The target is a DUF1902 domain-containing protein, and the sequence used here may represent a single domain of it.

Target sequence: MKEWEVIFADQKGEPSALLLHAEHCPSEEDAARAIRSHLFPVMDELDLNDFQDRIISPTARWLKEHSGVTITSIHEVP

The site consists mainly of target strand residues (E3, E5, I7, F8, P15 to H21, S73, H75 and E76), together with a helical patch around H38 and the C-terminal V77 and P78. The binder is a 126-residue nanobody, numbered sequentially along its chain rather than by an antibody scheme.

Starting nanobody: EVQLVESGGGLVQAGDSLRLSCTASGRTLSSDRMAWFRQAPGKEREFVSVIKRTGGSADYADSVRGRFSISADSAKNTVYLQMNSLKPEDTAVYYCAVHEPLGYNTPDSTLYKLHWGQGTQVTVSS

Backbone model:
């Protein structure tokens, strides 16, 4: 069980951090899903499974296009 | 409110060393981690190093691993970044950062706000 830090710019462009617990480095989509759950919790009720086959990182794209939230980096922390 | 003050920046030649300091003041830090980031002109702020003040565990970006060393003095709420073998590519404003918990947790993740200092300029000429 490791800790991973996701650095992202929030809706106003300010740097923010999310700490994730995972055995492997999270993908951009894993990090985006976690960010969405924290910032937009009502969206969990509207999960649209049909889009995942057509787009690489659909949640990360949605965050950027609809809210301006952008993942900047992912790194392991001790 | 937490306040972070970076110091130790300056103009040096390639191959020189610098030691940066960051002191946290104000209310007691709730997070055990302190980090350094840097931002060169026209580039995004990038991770440099992080330390857990308890125990001294540290990690580094690949670009600085082996040249930079982070350490902490918990009695003074201070972290240091020893930068050796400096290169022109290391030129940037260096920022100290701490995490402030926002109180929103899920079982697998915790959201933090990052608090930044004003930064200290490091310029490495060839």
């Amino acid at each position: 069980m490791k800790e991973w830090e996701v650095i992202f710019a929030d809706q106003k462009g300010e740097p923010s951090a999310l700490l994730l617990h995972a055995e492997h480095c999270p993908s951009e989509e894993d990090a985006a899903r976690a960010i969405r759950s924290h910032l937009f919790p009502v969206m969990d009720e509207l999960d649209l499974n049909d889009f995942q086959d057509r787009i690489i990182s659909p949640t990360a794209r949605w965050l950027k296009e609809h809210s301006g939230v952008t993942i900047t980096s992912i790194h392991e922390v001790p | 409110e937490v306040q972070l003050v970076e110091s130790g920046g300056g103009l040096v030649q390639a191959g020189d060393s610098l030691r940066l300091s960051c002191t946290a003041s104000g209310r007691t830090l709730s997070s055990d981690r302190m980090a350094w980031f840097r931002q060169a002109p026209g580039k995004e702020r990038e991770f440099v190093s992080v330390i857990k003040r308890t125990g001294g565990s540290a990690d580094y970006a690949d670009s600085v691993r082996g040249r930079f060393s982070i350490s902490a003095d918990s009695a003074k709420n201070t972290v240091y970044l020893q930068m050796n073998s400096l290169k022109p590519e290391d030129t940037a404003v260096y920022y100290c950062a701490v995490h402030e918990p926002l109180g929103y947790n899920t079982p697998d993740s915790t959201l933090y706000k990052l608090h930044w200092g004003q930064g200290t300029q490091v310029t490495v000429s060839s």

All structures and effects described here are computed predictions, and none has been measured.

Step 1 combines S57→V in CDR2 with Y104→Q and L114→T in CDR3. The starting design cannot be placed reliably on the target, so the original residues have no assignable contacts. The set is predicted to be deleterious and is dropped. The placement remains uncertain, leaving no structural explanation.

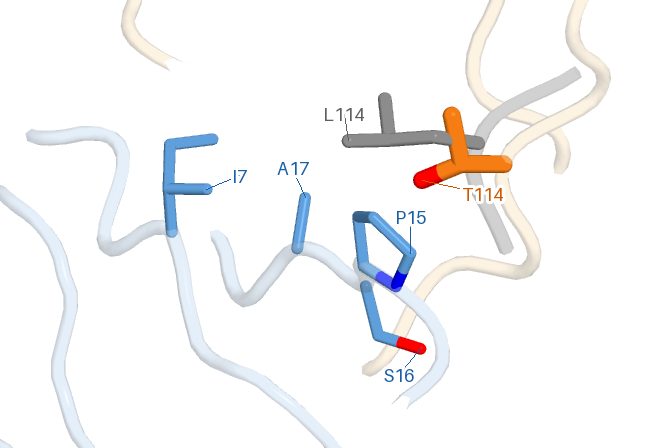
Binder L114→T near target I7, P15, S16 and A17, with the old side chain in gray, the new one in orange and target residues in blue. These views use one predicted model apiece and draw its polar contacts as dashes; the text follows the consensus of the predictions, so the two can differ.

Step 2 makes D59→S in CDR2 of the same unplaced design. The modelled interface improves greatly, and this variant becomes the current lead. A defined complex emerges, with S59 hydrogen-bonded to the backbone of target E76. Removing a negative charge beside that glutamate and the target's C-terminus plausibly relieves repulsion.

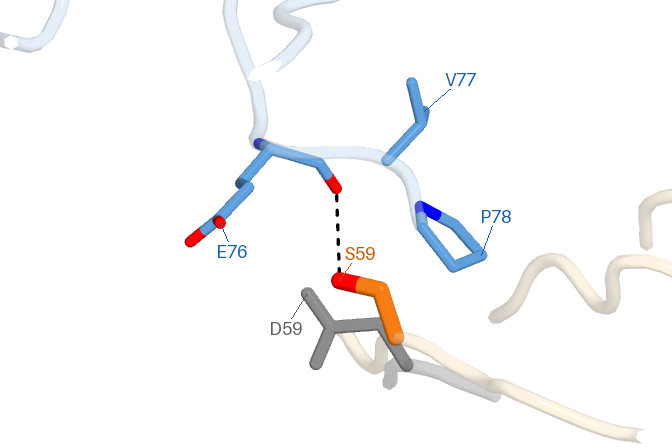
Binder D59→S beside target E76, V77 and P78.

Step 3, S57→F, replaces a serine that rests against target P78. The mutation is predicted to diminish binding and is not kept. F57 still meets P78, and binder R45 reaches target P15, but binder R33 and V50 lose target V77 and binder H99 loses target L19. The bulky ring may push the surrounding surfaces apart.

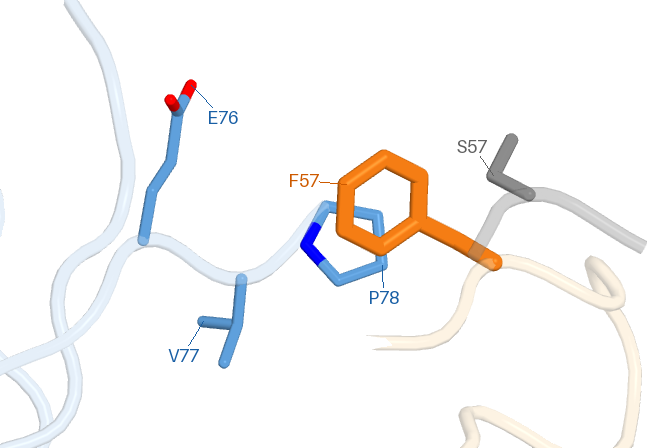
Binder S57→F with target E76, V77 and P78.

Step 4 is H99→Y in CDR3, where histidine hydrogen-bonds to target E5 and lies against L19. The change is predicted to be neutral, so the current lead stands. Tyrosine keeps the hydrogen bond and packs against target E5 and A17 instead, while other contacts are both gained and lost. Either polar ring appears able to serve the glutamate.

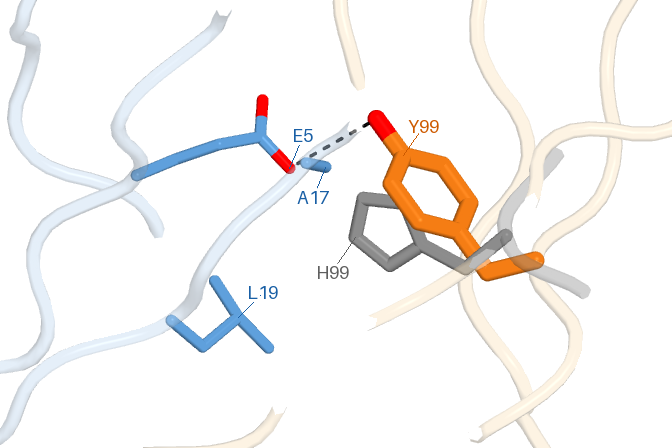
Binder H99→Y with target E5, A17 and L19.

In step 5, Y104→R alters a CDR3 residue that only grazes target H38. The modelled interface is essentially unchanged, and the mutation is set aside. Arginine merely brushes target H38 and L39, suggesting a peripheral position.

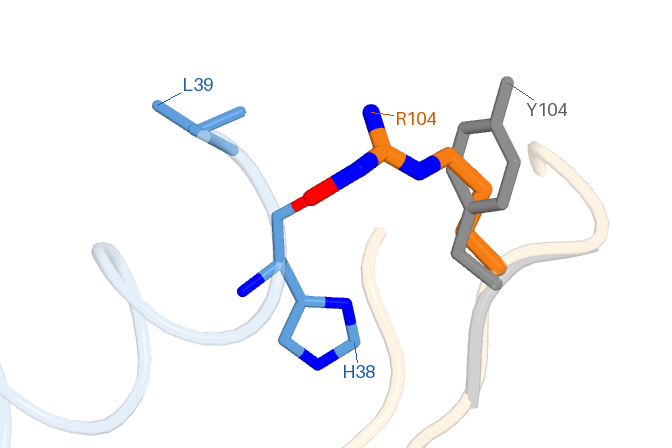
Binder Y104→R near target H38 and L39.

Step 6 introduces S109→Y. This CDR3 serine nestles against target L18 and L20 and hydrogen-bonds to H38. The modelled interface deteriorates, and serine stays. Tyrosine contacts target L20 and A34 but gives up L18 and the hydrogen bond. Nearby, binder T106 loses target H38, binder L111 loses target F8, and binder Y112 loses its backbone bond to target A17. The space between strand and helix seems too tight for a ring.

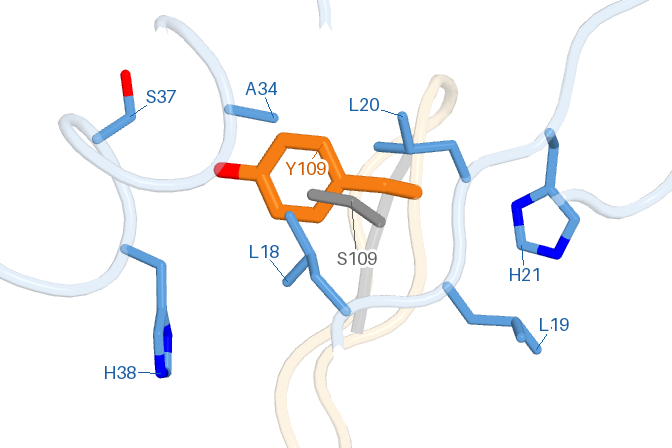
Binder S109→Y with target L18 to H21, A34, S37 and H38.

Step 7, H99→R, again replaces the histidine that engages target E5 and L19. This mutation is predicted to be deleterious and is discarded. Arginine forms a salt bridge with E5 but no longer lies against L19. Complementary charge apparently does not make up for the packing a ring provides.

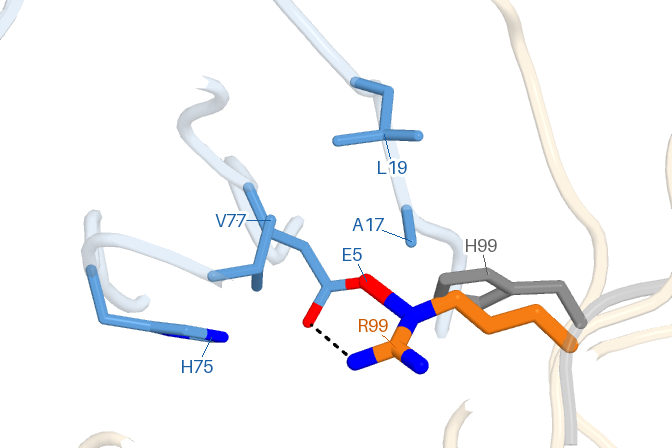
Binder H99→R with target E5, A17, L19, H75 and V77.

Step 8 combines S57→G, H99→Y and T106→Y. The original residues contact target P78, target E5 and L19, and target H38, respectively. Together the mutations are predicted to boost binding strongly, and all three enter the current lead. G57 only skims the target's C-terminus, Y99 engages target E5 and A17 as in step 4, and Y106 covers target S37 and H38 while hydrogen-bonding to the S37 backbone. Binder R33 shifts from the C-terminus to target L19, and framework residues F37 and R45 reach target P15. Less crowding at position 57 and broader coverage of the helix could both contribute. H99→Y was neutral alone, and neither of the other mutations is isolated.

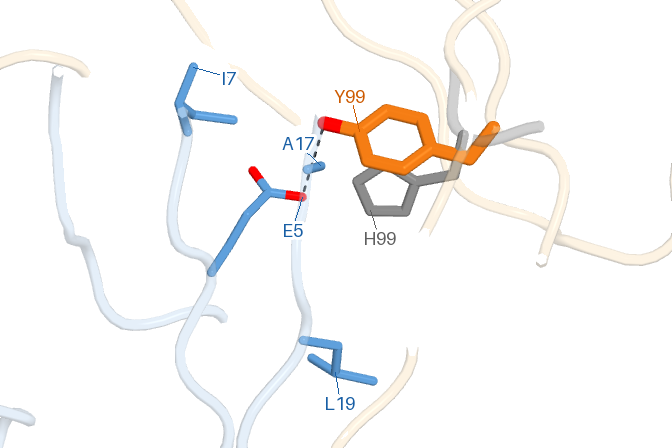
Binder H99→Y with target E5, I7, A17 and L19.

Step 9 applies G57→T, S59→K and Y112→R. Beforehand, G57 skims target V77 and P78, S59 touches target H75 and bonds to the E76 backbone, and Y112 pairs with the target A17 backbone while covering A17 and L19. The modelled interface deteriorates sharply, and none is retained. T57 grazes P78, K59 trades the backbone bond for a salt bridge with E76, and R112 keeps its backbone pairing but loses the side-chain packing. The binder contacts with target L19 and P15 gained in step 8 also disappear. Lost nonpolar contact is a plausible cause, although the three effects cannot be separated.

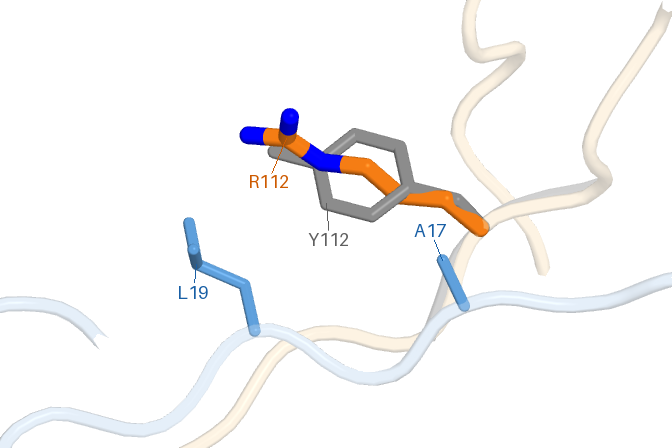
Binder Y112→R with target A17 and L19.

Step 10 makes S59→D, Y99→R and Y106→T, replacing hydrogen-bond partners of target E76, E5 and S37. The combination is predicted to be strongly deleterious and is rejected. The nanobody can no longer be placed with confidence. This echoes the earlier designs carrying D59, but the other mutations may share responsibility.

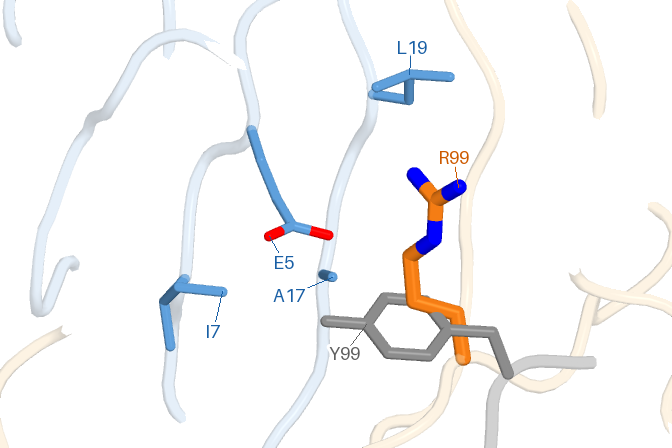
Binder Y99→R with target E5, I7, A17 and L19.

Step 11 is R33→L in CDR1, where arginine forms a salt bridge with target E3 and leans on L19. The mutation is predicted to be beneficial and joins the current lead. Leucine gives up the salt bridge and keeps the L19 contact. A compact hydrophobic side chain probably suits this leucine better, and binder K52 pairs with target E3 in the resulting model.

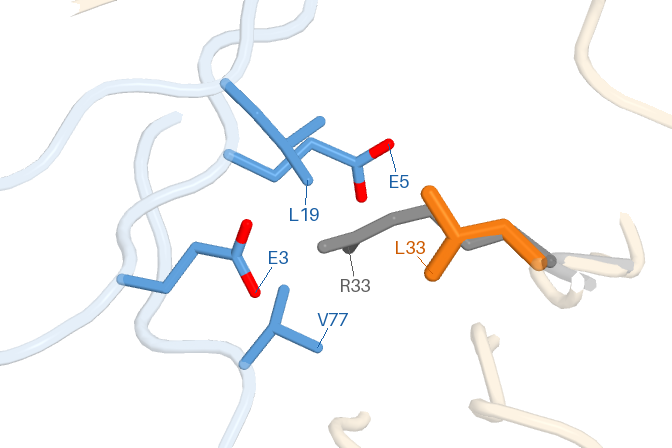
Binder R33→L with target E3, E5, L19 and V77.

In step 12, D108→Y changes a CDR3 residue whose backbone hydrogen-bonds to that of target H21. Predicted binding is about the same, and aspartate remains. Tyrosine preserves the bond and adds contact with target M1 and H21, so the main chain seems to matter more here than the side chain.

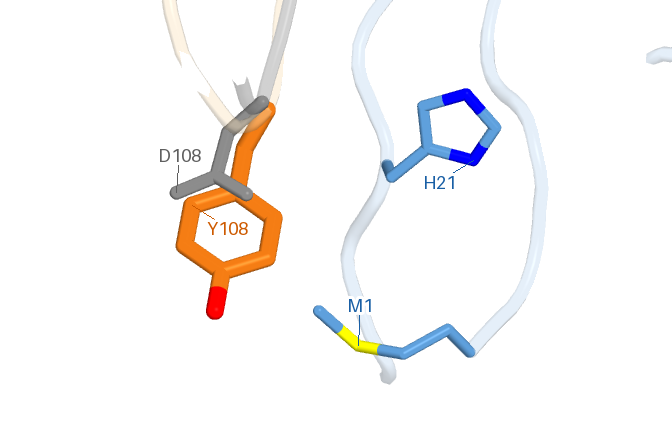
Binder D108→Y with target M1 and H21.

Step 13 groups G57→S, G103→R and T110→M. G57 lightly touches target P78, G103 has no persistent partner, and T110 pairs with the target L19 backbone. The set is predicted to diminish binding and is not adopted. S57 sits more closely against P78, R103 finds no partner, and M110 keeps the pairing. These contacts do not explain the decline, though losing either glycine could restrict its loop.

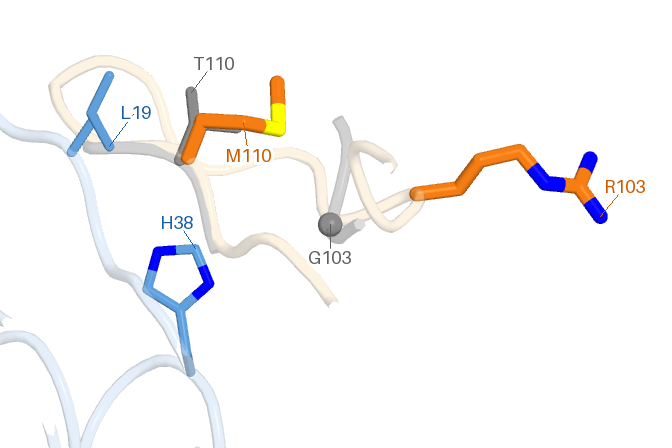
Binder T110→M and G103→R with target L19 and H38.

Step 14, Y99→F, removes the hydroxyl from the tyrosine that hydrogen-bonds to target E5 and rests on E5 and A17. The modelled interface deteriorates, so tyrosine is kept. Phenylalanine retains the packing but cannot form the bond. With steps 4 and 7, this suggests that the position needs both a ring and a hydrogen-bond donor.

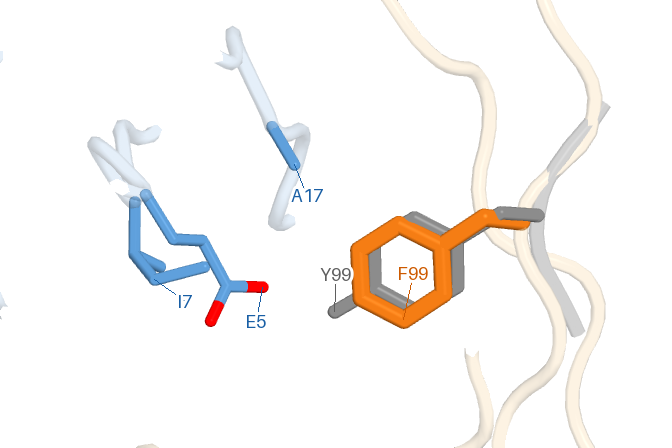
Binder Y99→F with target E5, I7 and A17.

Step 15 joins V50→P and D108→N to Y99→F. V50 in CDR2 grazes target E5, H75 and V77, D108 pairs with the target H21 backbone, and Y99 bonds to target E5. A large loss of binding is predicted, and the current lead is unchanged. N108 keeps its pairing, F99 again lacks the hydrogen bond, and P50 skims only E5. Binder L33, F37 and K52 lose target L19, P15 and V77, respectively. The decline exceeds that of Y99→F alone, perhaps because proline distorts the strand leading into CDR2.

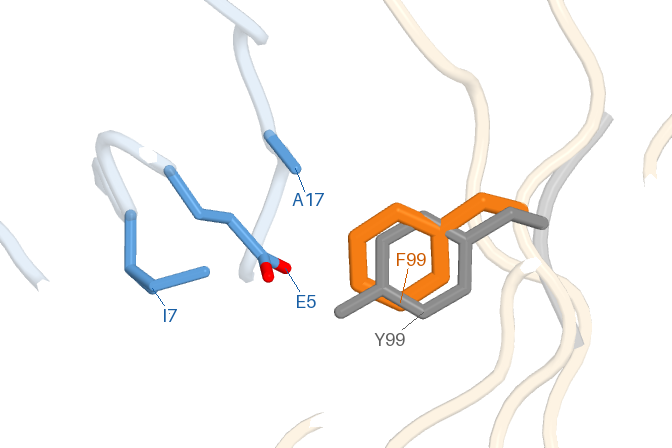
Binder Y99→F with target E5, I7 and A17.

Step 16 makes T110→V at the residue paired with the target L19 backbone. The effect is predicted to be neutral, and threonine stays. Valine, similar in shape, maintains the pairing. Binder Y106 loses target S37 and H38 while binder N105 picks up H38, suggesting that the loop can meet the helix in more than one way.

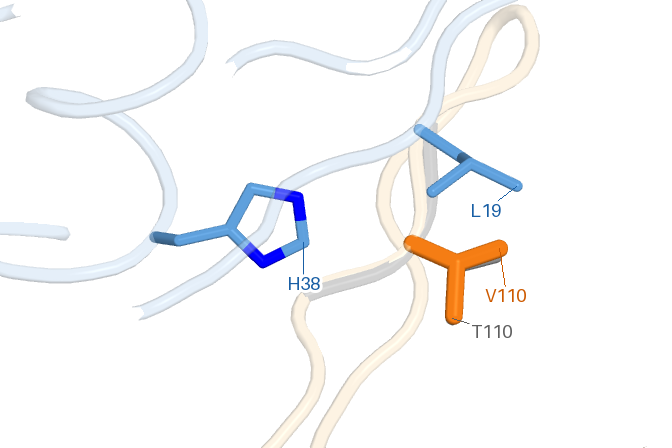
Binder T110→V with target L19 and H38.

Step 17, L114→F, enlarges a CDR3 residue lying against target P15 and S16. The modelled interface neither improves nor deteriorates appreciably, and leucine is retained. Phenylalanine extends the contact to target A17, but leucine apparently covers this patch adequately.

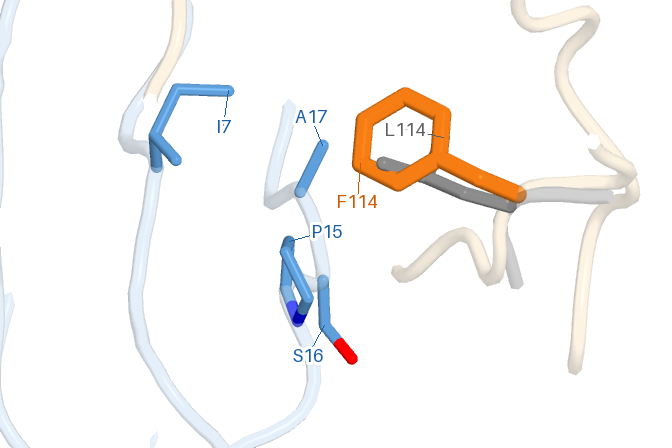
Binder L114→F with target I7, P15, S16 and A17.

Step 18 introduces G57→D where glycine just reaches target P78. The mutation is predicted to be highly deleterious and is discarded. Aspartate presses against P78, while binder L33, F37 and F47 lose target L19, P15 and I7, respectively. Added bulk and a negative charge near the terminal carboxylate probably unseat the nanobody.

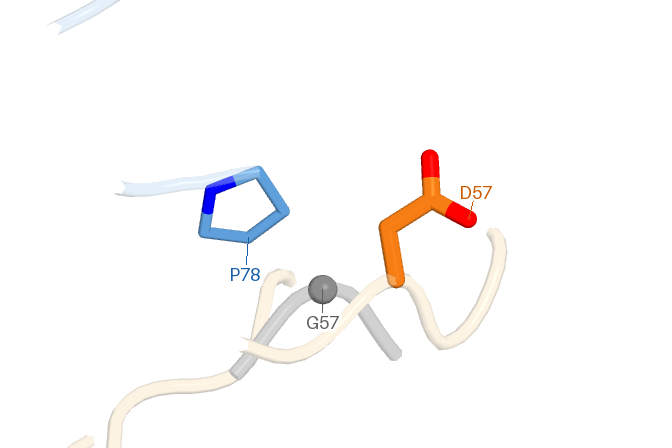
Binder G57→D beside target P78.

The best design overall is that of step 11, carrying R33→L, S57→G, D59→S, H99→Y and T106→Y. Its interface is modelled with confidence and is predicted to be far better than that of the starting design.

Final nanobody: EVQLVESGGGLVQAGDSLRLSCTASGRTLSSDLMAWFRQAPGKEREFVSVIKRTGGGASYADSVRGRFSISADSAKNTVYLQMNSLKPEDTAVYYCAVYEPLGYNYPDSTLYKLHWGQGTQVTVSS

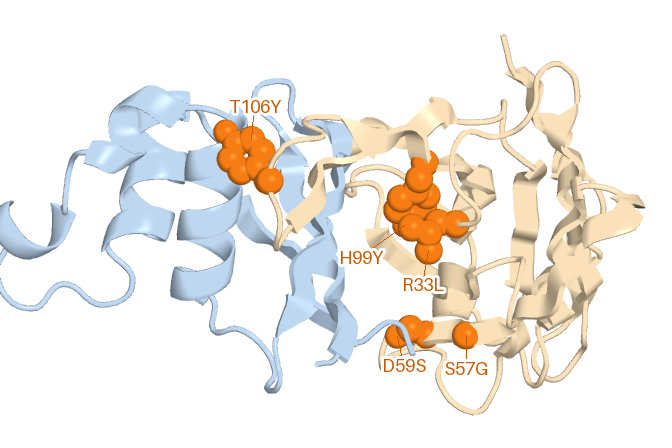
The final complex, with the target in pale blue, the binder in pale orange and side chains that differ from the start as orange spheres.

The predictions favor a binder whose CDR3 runs along the target strand, with the backbones of binder residues 108, 110 and 112 bonded to target H21, L19 and A17. Positions 108 and 110 tolerate some side-chain variation. Binder position 109 favors a small polar residue beside target L18, L20 and H38, and position 99 favors a ring that can donate a hydrogen bond to target E5.

Nonpolar contacts surround this core in the model. Binder L33 and Y112 cover target L19, binder L111 meets target F8 and L18, and binder position 114 accepts leucine or phenylalanine against target P15. Framework F37, F47 and W116 cover the target I7 and P15 patch, while binder Y106 offers one way to engage the helix.

Near the target's C-terminus, the predictions favor glycine at binder position 57 and serine at 59. They disfavor acidic residues at either position, large rings at 57 or 109, loss of the donor at 99, and giving up close packing for a salt bridge.